# Editing a minibinder against a Bacteroidales dihydrofolate reductase

Target, dihydrofolate reductase from Bacteroidales: MKVTLIASVSANGKVLLANNPNHQIAPEVMEFLVQKAVESGNIVFGYSTYTMFIDALQDALAGKEIVVLSNNHEARSGHKTVHTPEEAVEYLRGKGMEEIIVGGGVQTYNVFLDKDLVTDIYFNVTPMVIGDGGTIGSKDDLFIKFDKMNYEPIIENVIRLHLSK

Starting design, a 70-residue minibinder: HPLTPEERFYRKAERMLRRLARRHPDGVTRSAVHGFQQVFVSLNARKFGLTLEEGRRLFRRAARKVLGDV

In silico complex, binder last:
Amino acid sequence: MKVTLIASVSANGKVLLANNPNHQIAPEVMEFLVQKAVESGNIVFGYSTYTMFIDALQDALAGKEIVVLSNNHEARSGHKTVHTPEEAVEYLRGKGMEEIIVGGGVQTYNVFLDKDLVTDIYFNVTPMVIGDGGTIGSKDDLFIKFDKMNYEPIIENVIRLHLSK
Amino acid sequence: HPLTPEERFYRKAERMLRRLARRHPDGVTRSAVHGFQQVFVSLNARKFGLTLEEGRRLFRRAARKVLGDV
């Protein structure tokens, strides 16, 4: 089972915050996220990211599994609420998915990493250094080594890194 | 009289902003509007033959109309 984390980050590794006007996210990054979700048939969001994005994304993701990771809130009818990253994996495996897309936000990235579930990471690296972005790796003892790293430049001086096991 | 691409983009923005407003009867925060703007403009502006800046301007105009000052 591939579990692919897709994040937009600064050059100093901070997650760009979609609701911060200083954290401009290149359209090619959003297009890539949608393409991966459509190809894989699914996407997993945390509740905060889900509420920001879903109304703009719902037509593009029509017929795809949308999973919301939350202990406190319910997804809309037609979307799945889970409480742990393992539940998301079990649910999507039961749907016949071969790849799971972890779309954020930063808390959702971190719980998937903390459970050692992530097999692939895409970091879309924007040419900025910021102090106020989200921190990937909330635990001091987090250590994950990937076997491969590839990269490609994309528009507006954004580099996409691909880490894979 | 067919709509221009700009008019079609604007009407799509209005429809989706009205949907957003209905889901938040107590009001939509500035932060939520900005997140929505990033996604909507990224996915739609080029489809309608608009630059990203043109799309942002039209979206902000639609947001002011539908949501008021946020």

The site combined a loop around target N19, a helix carrying P27, E28, M30, E31 and V34, and a helical stretch around D55. The binder met it mainly through helix 2, where V39 lay against target M30, F53, A56 and L57, and Q38 hydrogen-bonded to the backbone of target A18 and I25. At the edges, binder R23 and R46 formed salt bridges with target D55 and E28, respectively.

All structures and binding outcomes here were predicted by computer, not measured. Each step edited the running best and was compared with it.

## Step 1. Positions 20, 23 and 42

L to V at position 20, R to F at position 23 and S to R at position 42 together ranked far worse, and the starting design was kept. The variant could not be placed reliably on the target, so only the old contacts offered clues. Binder L20 had grazed target D55, R23 had paired with that aspartate, and S42 had sat against target P27 and M30. Losing the salt bridge or crowding a long, charged side chain against nonpolar residues could each have been responsible.

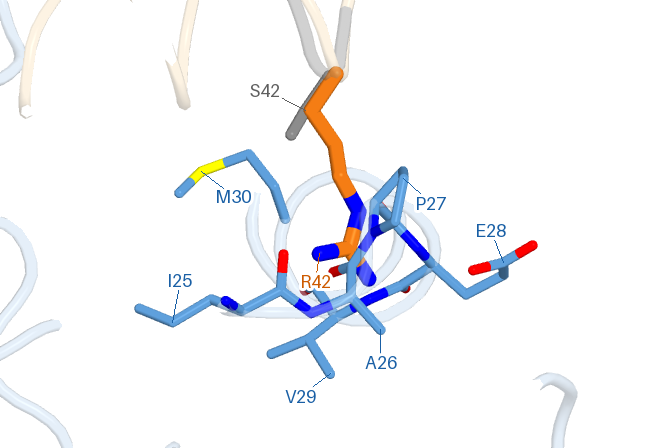
S to R at binder position 42 near target P27 and M30, overlaid on the earlier design's pose, with the old side chain gray, the new one orange and target residues blue. The close-ups each come from a single predicted structure, whose polar contacts are dashed; the discussion ignores those that don't recur across predictions.

## Step 2. Position 28

V to P at position 28 left predicted affinity about the same and was not adopted. Neither residue made lasting contact with the target from this binder loop.

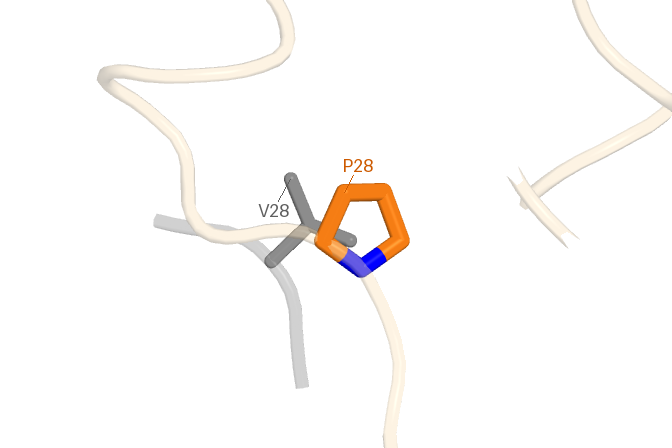
V to P at binder position 28, with no target residue close enough to be drawn.

## Step 3. Position 46

R to L at position 46 was predicted to weaken binding and was dropped. The arginine, on helix 2, had formed a salt bridge with target E28, whereas leucine found no steady partner. Binder M16 also lost contact with target A56. A short, uncharged side chain probably had little to offer this acidic edge.

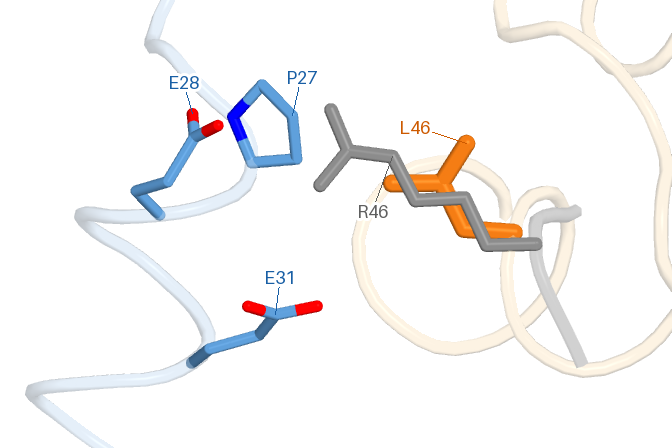
R to L at binder position 46, with target P27, E28 and E31.

## Step 4. Position 42

S to N at position 42 ranked about level with the running best, which stayed in place. Asparagine kept the contacts with target P27 and M30 and added a hydrogen bond to the backbone of target I25, while binder M16 lost target A56. The new bond brought no net gain, perhaps because an amide gives up bonds to water on entering an interface.

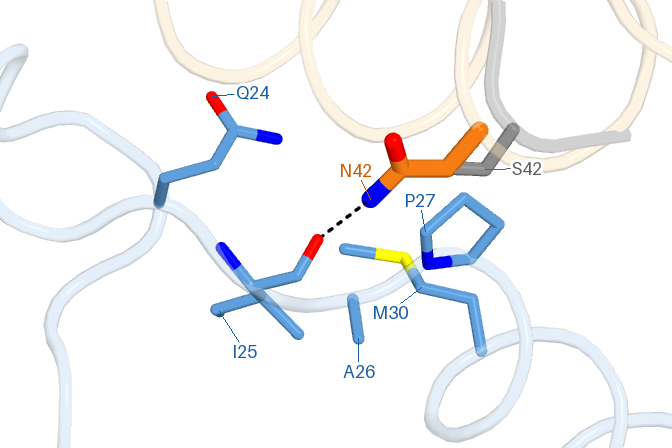
S to N at binder position 42, with target Q24, I25, P27 and M30.

## Step 5. Positions 16, 20 and 42

The variant with M to A at position 16, L to F at position 20 and S to A at position 42 scored above the starting design and became the running best. On helix 1, A16 gave up the methionine's contact with target A56, and F20 lightly brushed target T51, M52 and D55. Binder R19 now hydrogen-bonded to the backbone of target D55, although binder S31 lost its bond to target N19. A42 still met target P27 and M30, a nonpolar pair plausibly suited to a small, helix-favoring residue. No single edit could be credited.

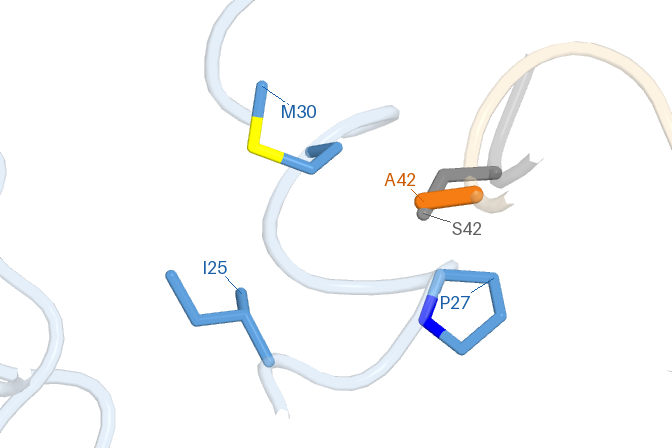
S to A at binder position 42, with target I25, P27 and M30.

## Step 6. Positions 26, 43 and 56

D to S at position 26, L to Y at position 43 and R to I at position 56 made no clear difference to predicted binding, and none was retained. Loop position 26 stayed off the interface. Binder Y43 kept leucine's contacts with target M30, E31 and V34 and extended to L57 and A60, while binder I56 lost arginine's hydrogen bond to target Q24. A gain and a loss may have cancelled, or neither may have mattered much.

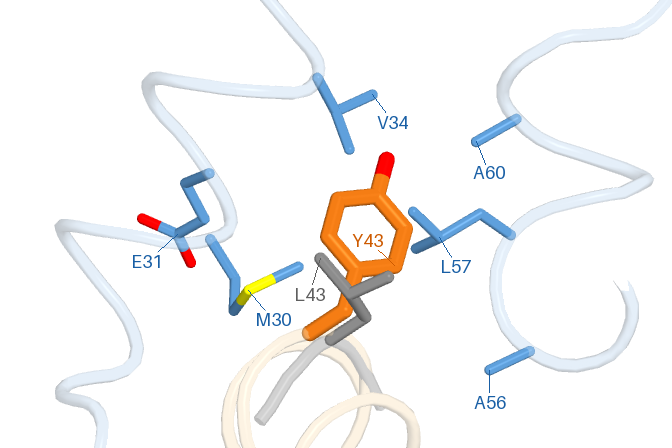
L to Y at binder position 43, with target M30, E31, V34, L57 and A60.

## Step 7. Position 28

V to P at position 28, now made alongside the step 5 edits, raised predicted affinity and was carried forward. The residue still had no steady target contact, but binder R23 shifted from the like-charged target R76 toward target T51 and I54. Proline restricts the backbone and may have settled the loop next to helix 1. Since the same edit was neutral in step 2, any benefit seemed to depend on the surrounding sequence.

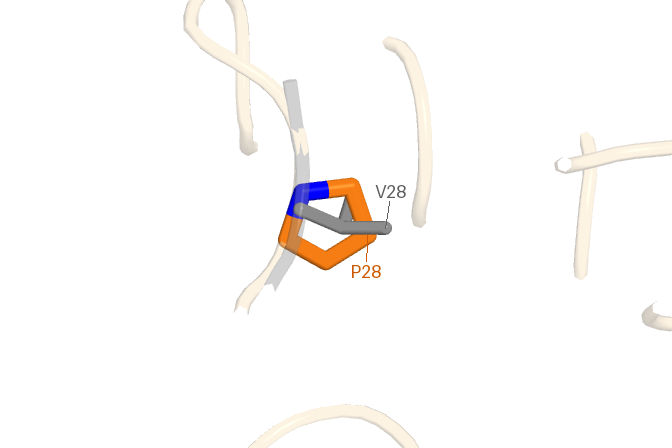
V to P at binder position 28, with no target residue near enough to show.

## Step 8. Positions 16 and 46

A to L at position 16 with R to K at position 46 ranked worse and was set aside. Binder L16 only skimmed target D55 and A56, and binder R19 lost its hydrogen bonds to target D55 and Q58. K46 kept the positive charge but lost the salt bridge to target E28 and the contact with P27. Together with step 3, this suggested that arginine's reach and broad charged tip mattered, although L16 may have shared the blame.

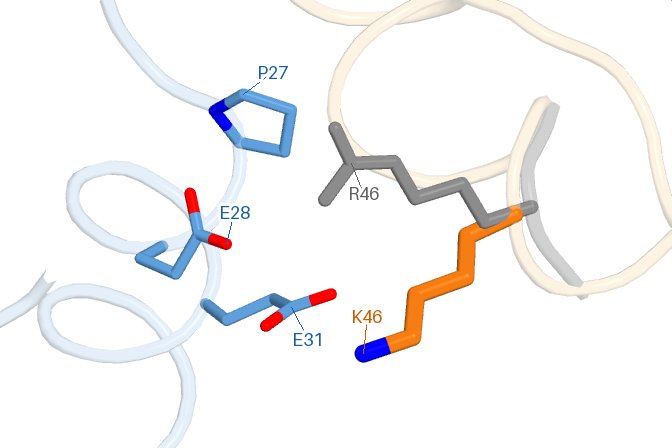
R to K at binder position 46, with target P27, E28 and E31.

## Step 9. Positions 36 and 46

Predicted affinity after F to P at position 36 and R to T at position 46 was much lower, so both were discarded. Binder P36 touched target M52 in place of the D55 and A56 that the phenyl ring had covered, and T46 no longer reached target E28 or P27. Proline also lacks the backbone NH that a helix relies on and may have distorted helix 2. A new salt bridge from binder R19 to target D55 did not compensate.

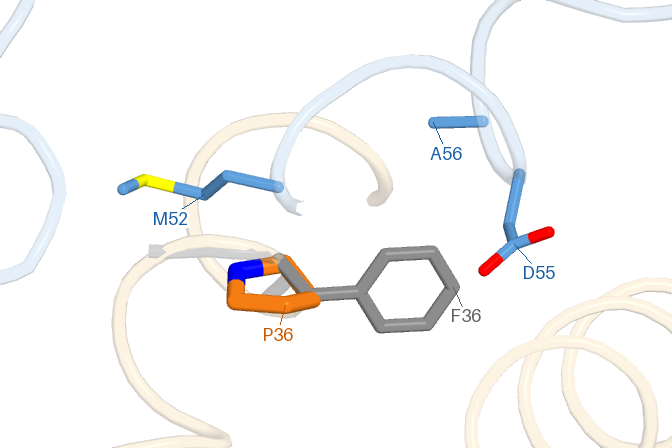
F to P at binder position 36, with target M52, D55 and A56.

## Step 10. Positions 16, 36 and 52

A to E at position 16, F to R at position 36 and L to I at position 52 scored far below the running best and went no further. Binder R36 gained a salt bridge with target D55 and a hydrogen bond to the backbone of T51, but left A56. Binder E16 brought a negative charge near that same aspartate, and I52 kept its contact with target P27. The new polar bonds may have been a poor trade for aromatic packing, though the edits were not separated.

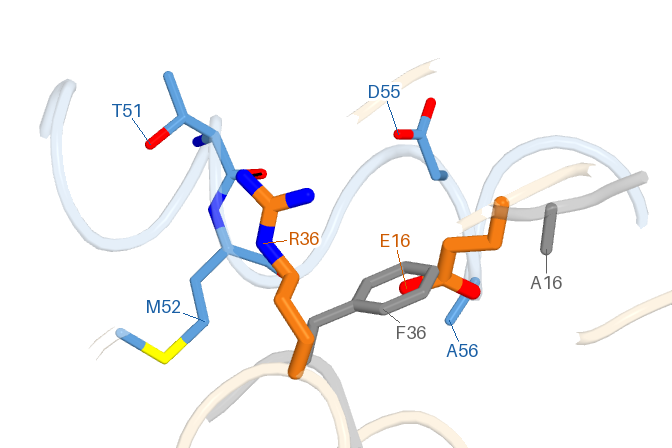
F to R at binder position 36 and A to E at position 16, with target T51, M52, D55 and A56.

## Step 11. Position 42

A to F at position 42 was expected to hurt binding greatly, and alanine was kept. The ring touched target I25 as well as P27 and M30, but binder Q38 lost its contacts with target Q24 and I25, including the backbone hydrogen bond to I25. The bulky group apparently displaced its neighbor. Limited room here would also fit the tolerance of asparagine and the poor result of the variant containing arginine.

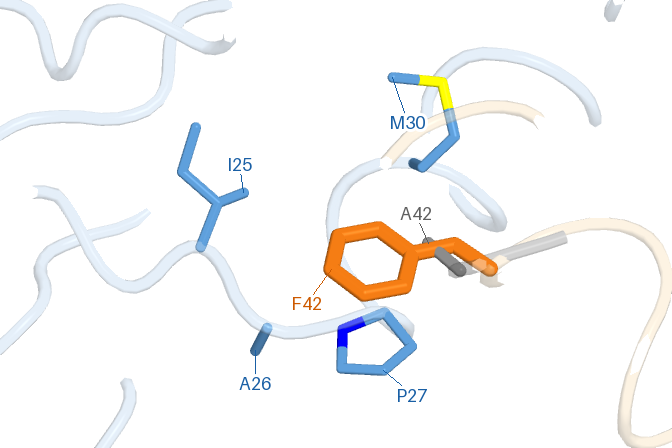
A to F at binder position 42, with target I25, P27 and M30.

## Step 12. Position 36

F to Q at position 36 ranked far worse and was rejected. Glutamine hydrogen-bonded to the backbone of target M52 but gave up the ring's packing against D55 and A56. As a lone edit, it supported the inference from steps 9 and 10 that this surface favored a broad nonpolar side chain over added polar bonds.

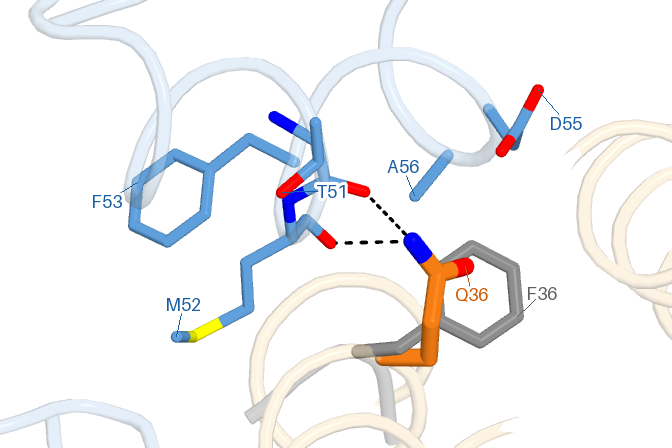
F to Q at binder position 36, with target M52, D55 and A56.

## Step 13. Positions 19, 38 and 43

R to H at position 19, Q to M at position 38 and L to H at position 43 were predicted to weaken binding sharply, leaving the running best unchanged. Binder H19 lost arginine's hydrogen bonds to target D55 and Q58. Binder M38, lacking an amide, could not bond to the backbone of target A18, H23 and I25. Binder H43 hydrogen-bonded to target E31 but withdrew from M30. Any of these losses could have been costly.

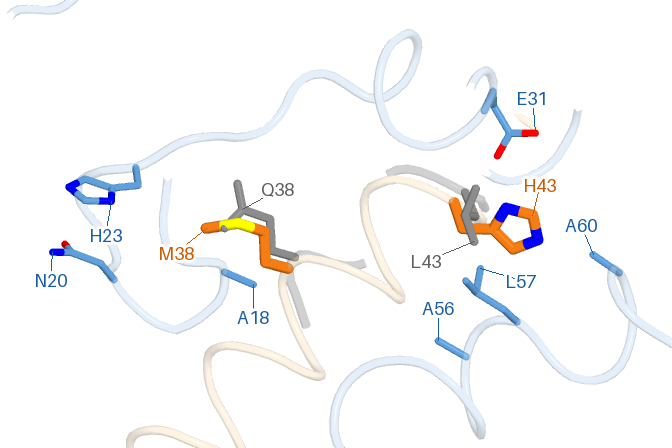
Q to M at binder position 38 and L to H at position 43, with target A18, H23, E31 and L57.

## Step 14. Position 59

With F to I at position 59, predicted affinity was higher, and the variant became the running best. Neither side chain engaged the target from helix 3, and binder L43 merely exchanged target E31 for L57. The contacts did not explain the gain, which might have reflected packing within the binder.

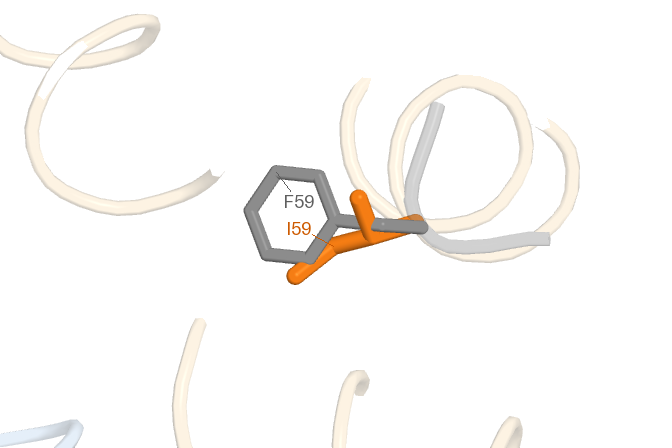
F to I at binder position 59, with no target residue within drawing distance.

## Step 15. Position 34

H to Q at position 34 scored below the running best and was not kept. Histidine had rested against target N19 and P21, whereas glutamine reached only N19. Flat rings often stack well on proline, and that loss probably outweighed a regained hydrogen bond from binder S31 to target N19.

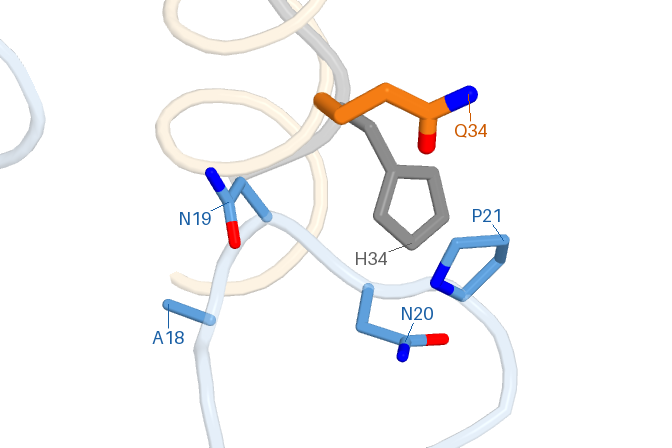
H to Q at binder position 34, with target N19 and P21.

## Step 16. Positions 19 and 20

R to K at position 19 with F to Y at position 20 lowered predicted affinity by a wide margin, and both were dropped. Binder K19 kept none of arginine's interactions with target D55 and Q58, including a salt bridge to D55. Binder Y20 stayed against target D55 but lost M52, and binder R23 left target T51 and I54. Both edits were chemically conservative, yet together they appeared to loosen helix 1 from the target.

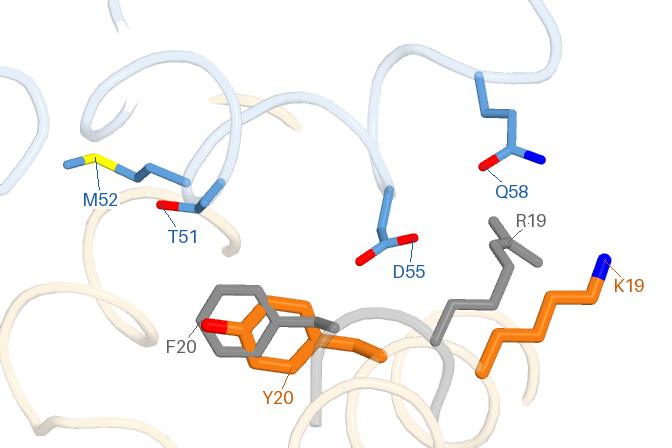
F to Y at binder position 20 and R to K at position 19, with target T51, M52, D55 and Q58.

## Step 17. Positions 11 and 32

R to L at position 11 with A to Y at position 32 ranked better and was adopted. Position 11 made no steady target contact before or after. Binder A32 had only grazed target M52, but tyrosine lay against it and hydrogen-bonded to target S48. This pairing of ring and hydroxyl was the more visible explanation, although an indirect contribution from L11 could not be excluded.

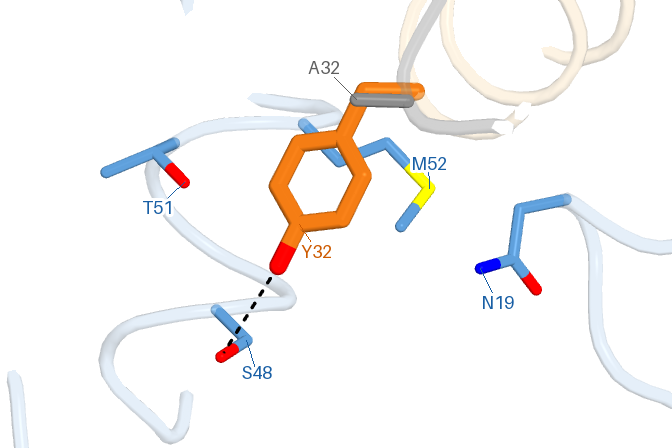
A to Y at binder position 32, with target S48 and M52.

## The final design

The step 17 variant was the best overall. It ranked far better than the starting design and had a confidently predicted interface. Its new residues were L11, A16, F20, P28, Y32, A42 and I59.

Final sequence: HPLTPEERFYLKAERALRRFARRHPDGPTRSYVHGFQQVFVALNARKFGLTLEEGRRLIRRAARKVLGDV

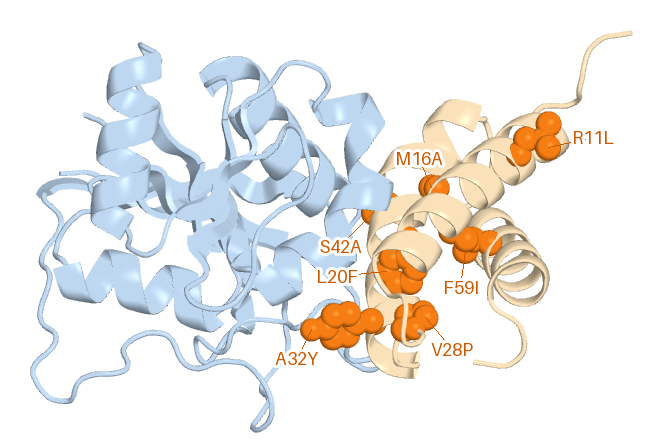
The final complex, with the target pale blue, the binder pale orange and side chains that differ from the start as orange spheres.

## What the predictions favored at this site

The predictions favored a nonpolar center on binder helix 2, with F36 over target D55 and A56, and V39 and L43 against the patch around target M30. Position 42 did best small, leaving room for the amide of binder Q38 to reach the target backbone. Rings suited the margins, with binder H34 against target P21 and, less certainly, Y32 and F20 against target M52.

Arginine was favored at binder position 46, facing target E28. Variants that replaced binder R19 or R23 near target D55 also ranked far worse, though always with other edits present. Away from the interface, binder I59 was predicted to help, as was P28 in the later of its two backgrounds.

The changes to avoid were bulk at binder position 42, a polar residue or proline at position 36, and probably lysine in place of the arginines at 19 and 46. A new hydrogen bond did not raise predicted affinity when it came at the cost of established packing.